# Designing a minibinder for ribonuclease P protein component 4

An exposed β-strand poses a double chemical problem: its backbone needs hydrogen-bond partners, while its hydrophobic side chains need cover from water. On ribonuclease P protein component 4 from Methanobrevibacter smithii, such a surface lies among charged helices, which a binder must also accommodate.

Target sequence: MSRGKRPKWMIEIAIERMNILFERAEMEFERHPERSNRYVVLAKKLSTKYNTKIPDKWARRYCKRCNKFLYPGHNATVRLVNEEVNILCGECGHVMKIPYHKEKKNKRRARYESIKKRNDE

Starting minibinder, 85 residues: MSAEEFREKAEDLLDILGIDYVAGEVFEHEGYLFFPIIRESNGRLHIVRNIDPENPELLDYGVSSENLSSEEIKEKGKEIVEELQ

Predicted starting complex, target first:
Amino acid sequence: MSRGKRPKWMIEIAIERMNILFERAEMEFERHPERSNRYVVLAKKLSTKYNTKIPDKWARRYCKRCNKFLYPGHNATVRLVNEEVNILCGECGHVMKIPYHKEKKNKRRARYESIKKRNDE
Amino acid sequence: MSAEEFREKAEDLLDILGIDYVAGEVFEHEGYLFFPIIRESNGRLHIVRNIDPENPELLDYGVSSENLSSEEIKEKGKEIVEELQ
């Protein structure tokens, strides 16, 4: 057994299962927010068990303080402040701050606008 | 802030959050700018609004609509904003 390393196939399965749990959390949030919170707990257990980080996009979807699932615009207030995205947890008041890199966003935006122009023509 | 600057900031916010969306058109109501979108994952309408010129804020509204044009999304956004008066 490798010291501290997991086989690549095991890491891939762990990530796939984490994605599924967070996708279910999103689908069920409106009617069953308590299930969404349970899915966050399960995903964090997978992350620890397989020593595999939660993908960045899902890491932004739960509160680091109270571990509840965050749905941007509903139980989380999301604002762009200077060079940071501020995510305020409406459940406990914790603020997560995510820096962003404007140069990478400008490149991504230029690609998006090229696609939009073709669709609008 | 111009509508173009506001849209750029709003789209940056959505991209950072990993939200896939169908864009509506930016509109102005009572001196504030609004960018309505349909979130592709669940068909819900979201509105990014400009409370402070430098601080766009994301709001979620539970209107499900598929295959809407950008102008149709704009009109649904306007209806919601007008009802919040």
């Amino acid at each position: 057994m490798s010291r501290g390393k997991r086989p690549k196939w095991m890491i891939e399965i762990a990530i796939e299962r984490m994605n599924i749990l967070f996708e279910r959390a999103e689908m069920e949030f409106e009617r069953h927010p308590e299930r969404s919170n349970r899915y966050v707990v399960l995903a964090k257990k997978l992350s620890t068990k397989y020593n595999t980080k939660i993908p960045d996009k899902w890491a932004r979807r739960y509160c680091k303080r109270c571990n509840k699932f965050l749905y941007p615009g509903h139980n989380a207030t999301v604002r762009l402040v200077n060079e940071e995205v501020n995510i305020l947890c409406g459940e406990c008041g914790h603020v997560m701050k995510i820096p962003y890199h404007k140069e990478k966003k400008n490149k991504r935006r230029a690609r998006y606008e090229s696609i939009k122009k073709r669709n609008d023509e | 802030m111009s509508a173009e600057e506001f849209r750029e900031k709003a789209e940056d916010l959505l991209d950072i959050l990993g939200i896939d969306y169908v864009a509506g058109e930016v509109f102005e109501h009572e001196g504030y700018l609004f960018f309505p979108i349909i979130r592709e994952s669940n068909g819900r309408l979201h509105i990014v609004r400009n409370i402070d010129p430098e601080n766009p804020e994301l709001l979620d509204y539970g209107v499900s609509s598929e295959n809407l044009s950008s102008e149709e999304i704009k009109e649904k956004g306007k209806e919601i904003v007008e009802e919040l008066q």

All structures and outcomes here came from computational prediction, not from an assay. Each trial was compared with the working design, the best sequence up to that point.

## Trial 1: Pro56Ile

Pro56Ile, in the binder's fifth strand, produced a large predicted gain and was kept. Proline had rested against target Leu80, but it has no backbone NH to donate. Isoleucine preserved the packing and added a backbone-to-backbone hydrogen bond with Leu80, while binder Asn55 settled against target Val81. Better pairing between the strands probably explained the gain.

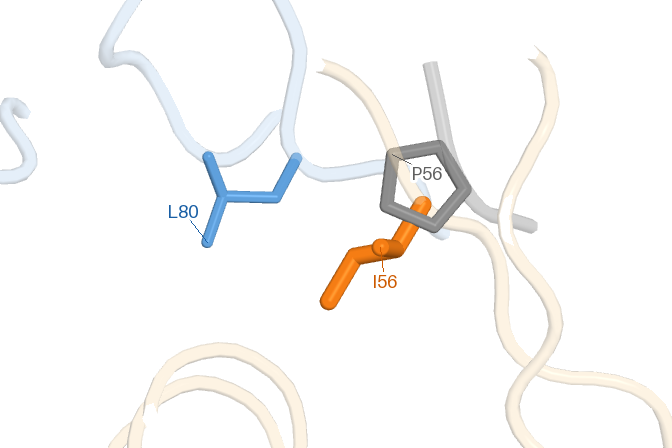
Pro56Ile beside target Leu80, with the old side chain in gray, the new one in orange and the target in blue. In every panel, a dashed line is a polar contact in that particular model; some don't hold up in repeat predictions, and the text doesn't count them.

## Trial 2: Ile16Leu

Ile16Leu, in the first helix, was predicted to be neutral and was not adopted. Both isomers touched target Arg60, Val85 and Ile98, and both hydrogen-bonded to Arg60 through the backbone. This patch apparently accepted either branching pattern.

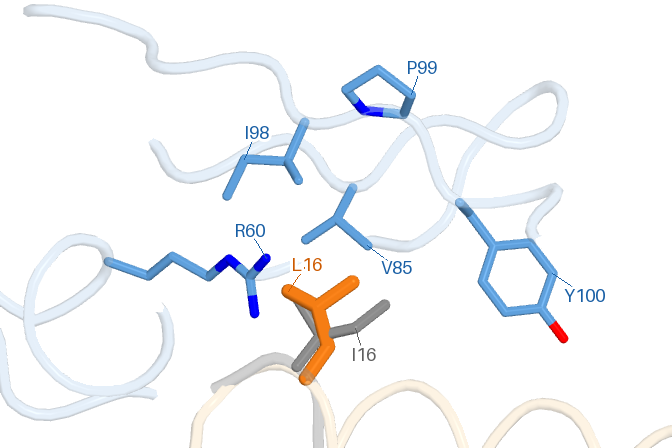
Ile16Leu with target Arg60, Val85, Ile98, Pro99 and Tyr100.

## Trial 3: Ser41Tyr and Ile51Gln

Ser41Tyr in a loop and Ile51Gln in the fourth strand together underperformed in silico and were dropped. Tyrosine traded serine's hydrogen bond to target Glu26 for one to Lys57, and lay against Glu23, Glu26 and Trp58. Glutamine lost isoleucine's packing against target Arg79. The binder also shifted, and its Ile16 lost the hydrogen bond to target Arg60. Either mutation could have been responsible.

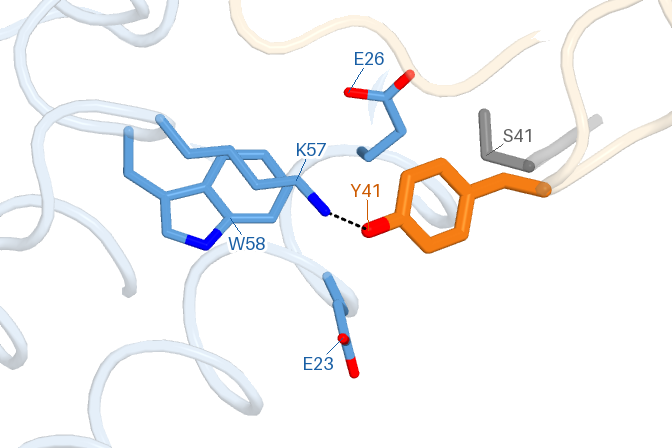
Ser41Tyr with target Glu23, Glu26, Lys57 and Trp58.

## Trial 4: Ile16Asn and Ile56Val

With Ile16Asn and Ile56Val, predicted affinity was lower, so both isoleucines stayed. Asparagine gained a hydrogen bond to the backbone of target His101 but stopped packing against Arg60 and Ile98. The shorter valine kept the backbone bond to target Leu80 without the accompanying packing. Reduced hydrophobic contact was a plausible cause, though the two effects were not separated.

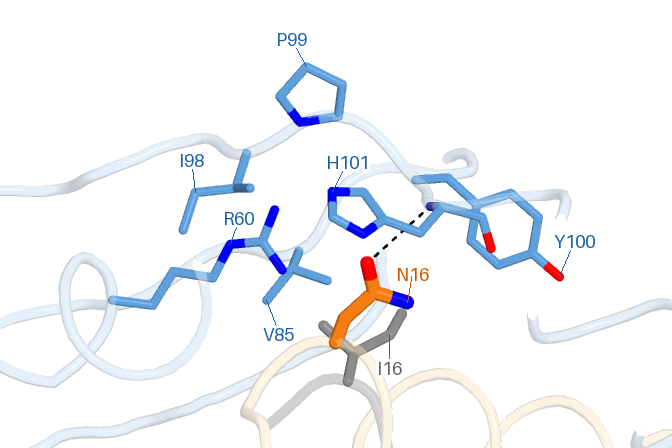
Ile16Asn with target Arg60, Val85, Ile98 and His101.

## Trial 5: Ile16Ala and Gly18Trp

Pairing Ile16Ala with the loop mutation Gly18Trp made little predicted difference, and neither was kept. Alanine gave up packing against target Arg60, Val85 and Ile98 and touched Lys104 instead. Tryptophan lay against target Asp56 and Lys57, where glycine had only grazed the lysine. The added surface may have offset a loss at position 16.

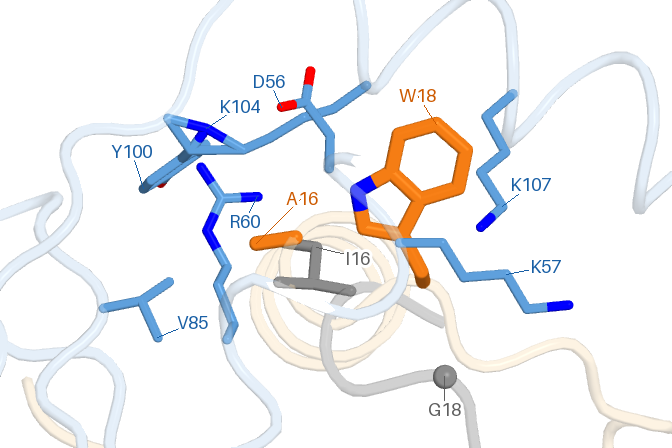
Ile16Ala and Gly18Trp with target Asp56, Lys57, Arg60, Val85 and Lys104.

## Trial 6: Arg44Gly and Ser69Ile

Arg44Gly, in the fourth strand, and Ser69Ile were jointly predicted to be neutral, leaving the working design unchanged. Glycine removed a salt bridge to target Glu30, while position 69 made no lasting target contact in either form. Elsewhere, binder Glu8 and Asp12 formed salt bridges with target Lys104. The Glu30 bridge seemed dispensable, at least in this combination.

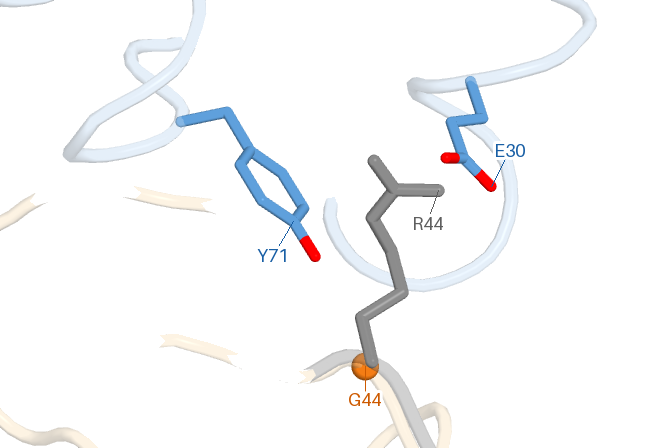
Arg44Gly with target Glu30 and Tyr71.

## Trial 7: Asp20Glu and Asn42Val

The loop mutations Asp20Glu and Asn42Val gave a slight predicted gain, and both were carried forward. Either acid at position 20 only brushed target Lys57. Valine exchanged asparagine's hydrogen bond to target Tyr71 for packing against Glu26. Binder Leu17 and His46 also lost contact with target Pro72 and Tyr71, respectively, so the contacts offered no clear explanation.

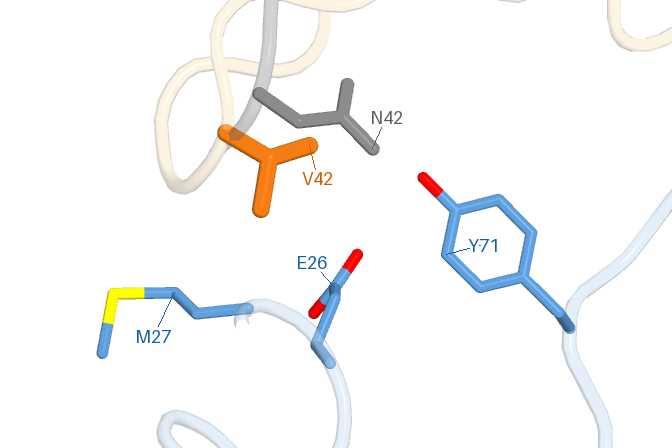
Asn42Val with target Glu26, Met27 and Tyr71.

## Trial 8: Asp12Arg

Asp12Arg, a charge reversal in the first helix, was predicted to be deleterious and was discarded. Aspartate had hydrogen-bonded to target Tyr100 and formed a salt bridge with Arg108. Arginine lost both interactions, although it bonded to the backbone of target His101 and lay against Tyr100, Lys102 and Lys104. A positive side chain was probably a poor match for this lysine- and arginine-rich stretch.

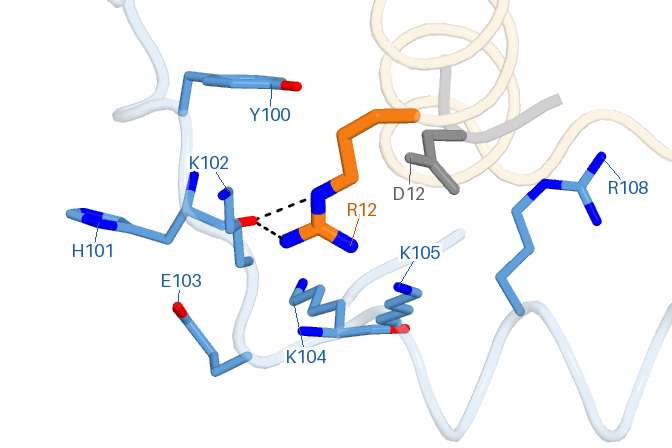
Asp12Arg with target Tyr100, His101, Lys102, Lys104 and Arg108.

## Trial 9: Leu45Phe and Leu59Lys

Leu45Phe and Leu59Lys, in the fourth and fifth strands, slightly outperformed the working design in silico and joined it. Neither leucine had engaged the target steadily, nor did phenylalanine, and lysine only skimmed target Gly73. These contacts did not explain the improvement.

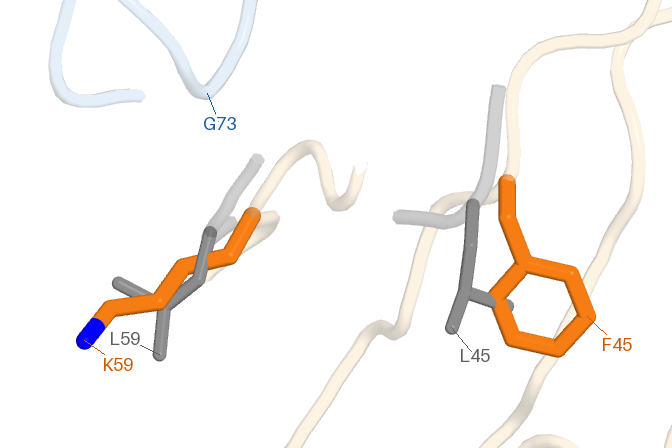
Leu59Lys and Leu45Phe with target Gly73.

## Trial 10: Val42Asn

The reversion Val42Asn left predicted affinity about the same, so valine stayed. Asparagine gave up packing against target Glu26 and recovered its hydrogen bond to Tyr71, while binder Ser41 hydrogen-bonded to target Glu26. The polar and nonpolar arrangements seemed roughly equivalent, a reason not to credit valine alone for trial 7.

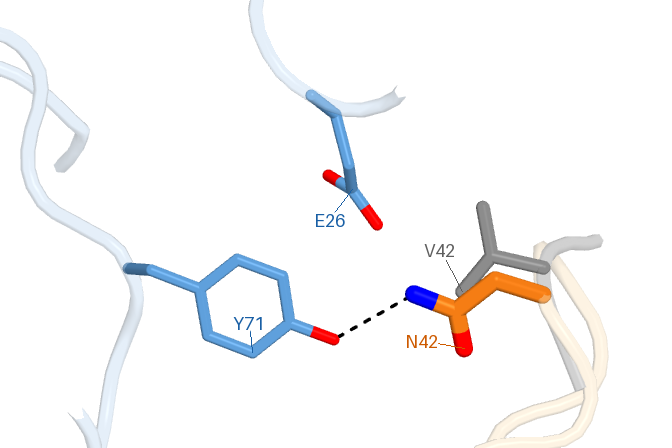
Val42Asn with target Glu26 and Tyr71.

## Trial 11: Glu40Lys

Glu40Lys, in the same loop, was predicted to be slightly beneficial and was retained. Neither residue held a steady contact with the target. Nearby binder residues faced target Glu26 and Glu30, so longer-range electrostatics may have helped, but no direct interaction accounted for the result.

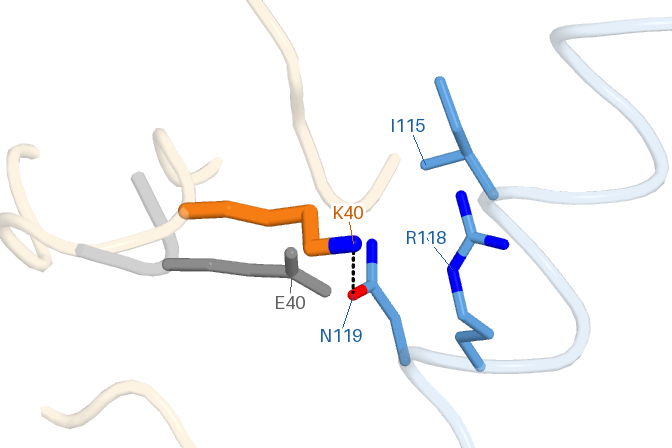
Glu40Lys with target Ile115, Arg118 and Asn119.

## Trial 12: Arg39Trp

Arg39Trp, in the third strand, came out level in silico and was set aside. Arginine had formed a salt bridge with target Glu26 while sitting near the like-charged Arg61. Tryptophan removed both the attraction and the repulsion, and rested against target Arg61, Tyr71 and Pro72. These changes may have roughly cancelled.

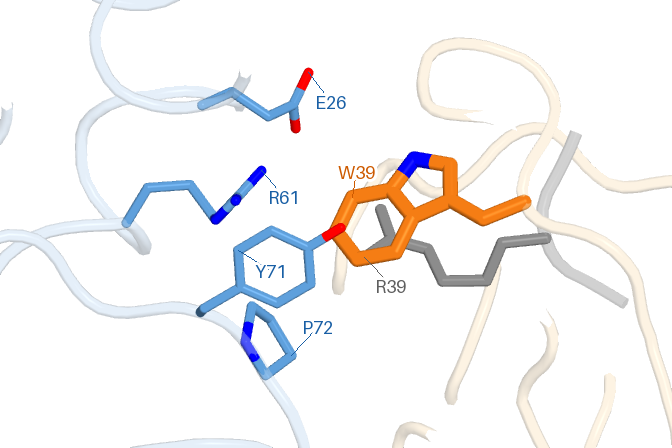
Arg39Trp with target Glu26, Arg61, Tyr71 and Pro72.

## Trial 13: Val42Asn and Gly62Ser

Val42Asn with Gly62Ser brought no clear predicted gain or loss, and neither was adopted. Asparagine again bonded to target Tyr71, replacing valine's packing against Glu26 and Met27. Position 62, in the fifth strand, had no stable target contact before or after. As in trial 10, position 42 appeared to tolerate either chemistry.

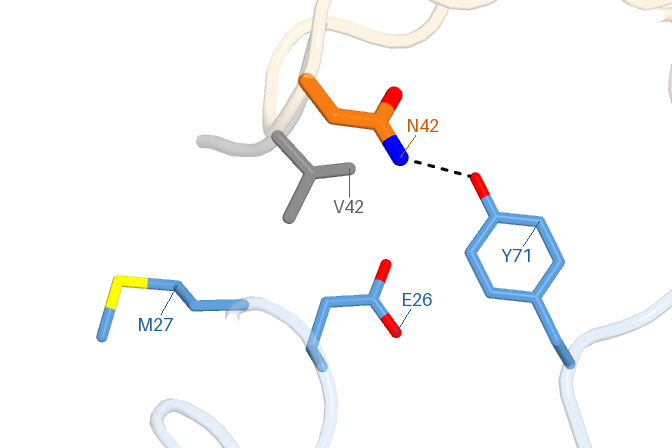
Val42Asn with target Glu26, Met27 and Tyr71.

## Trial 14: Arg44Gly

With Arg44Gly alone, predicted affinity was higher, and the mutation was kept. Arginine had formed a salt bridge with target Glu30 and had both packed against and hydrogen-bonded to Tyr71. Glycine scarcely reached that tyrosine, but binder Val42 and His46 now packed against it, suggesting that removing the long side chain made room for them. Any such benefit seemed to depend on context: the neutral result in trial 6 involved Ser69Ile and an earlier binder that still had Asn42.

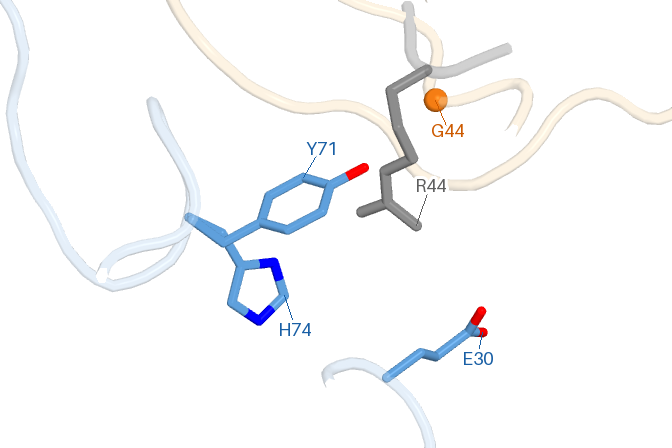
Arg44Gly with target Glu30, Tyr71 and His74.

## The resulting design

The design from trial 14 was the best overall and far outperformed the start in silico. It carried Asp20Glu, Glu40Lys, Asn42Val, Arg44Gly, Leu45Phe, Pro56Ile and Leu59Lys, and its interface was predicted with confidence.

Final sequence: MSAEEFREKAEDLLDILGIEYVAGEVFEHEGYLFFPIIRKSVGGFHIVRNIDPENIELKDYGVSSENLSSEEIKEKGKEIVEELQ

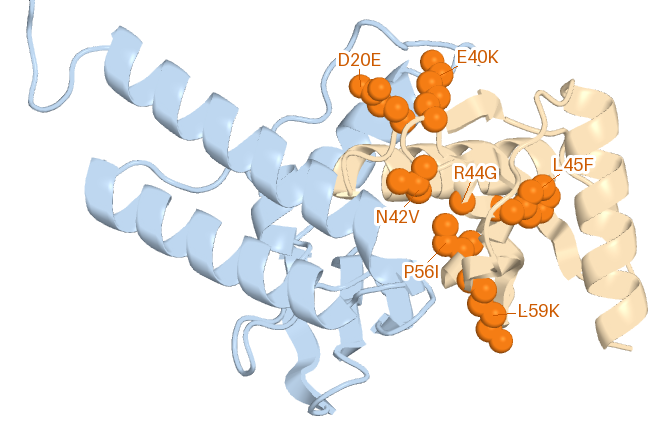
The final complex, with the target in pale blue, the binder in pale orange and side chains that differ from the start as orange spheres.

## What this target wants from a binder

The predictions favored a binder strand paired with the target's backbone, with binder Ile56, Leu58 and Asp60 hydrogen-bonded to target Leu80, Val78 and Gly73, respectively. Position 56 did best with a free backbone NH and a hydrophobic side chain that reached target Leu80. Alongside, binder Ile51 and Glu57 met target Arg79 with packing and complementary charge.

In the first helix, the favored design placed hydrophobic Leu13, Ile16 and Leu17 over target Val78 and Val85, with leucine also acceptable at 16, and pointed acidic Asp12 toward target Tyr100 and its basic neighbors. Near target Tyr71, the predictions preferred glycine to arginine at binder position 44 in the final background, while positions 39 and 42 tolerated either polar or packing interactions.

The modelled results argued against proline at 56 and arginine at 12. They also disfavored Ser41Tyr with Ile51Gln, and Ile16Asn with Ile56Val, though those warnings apply to the pairs as tested.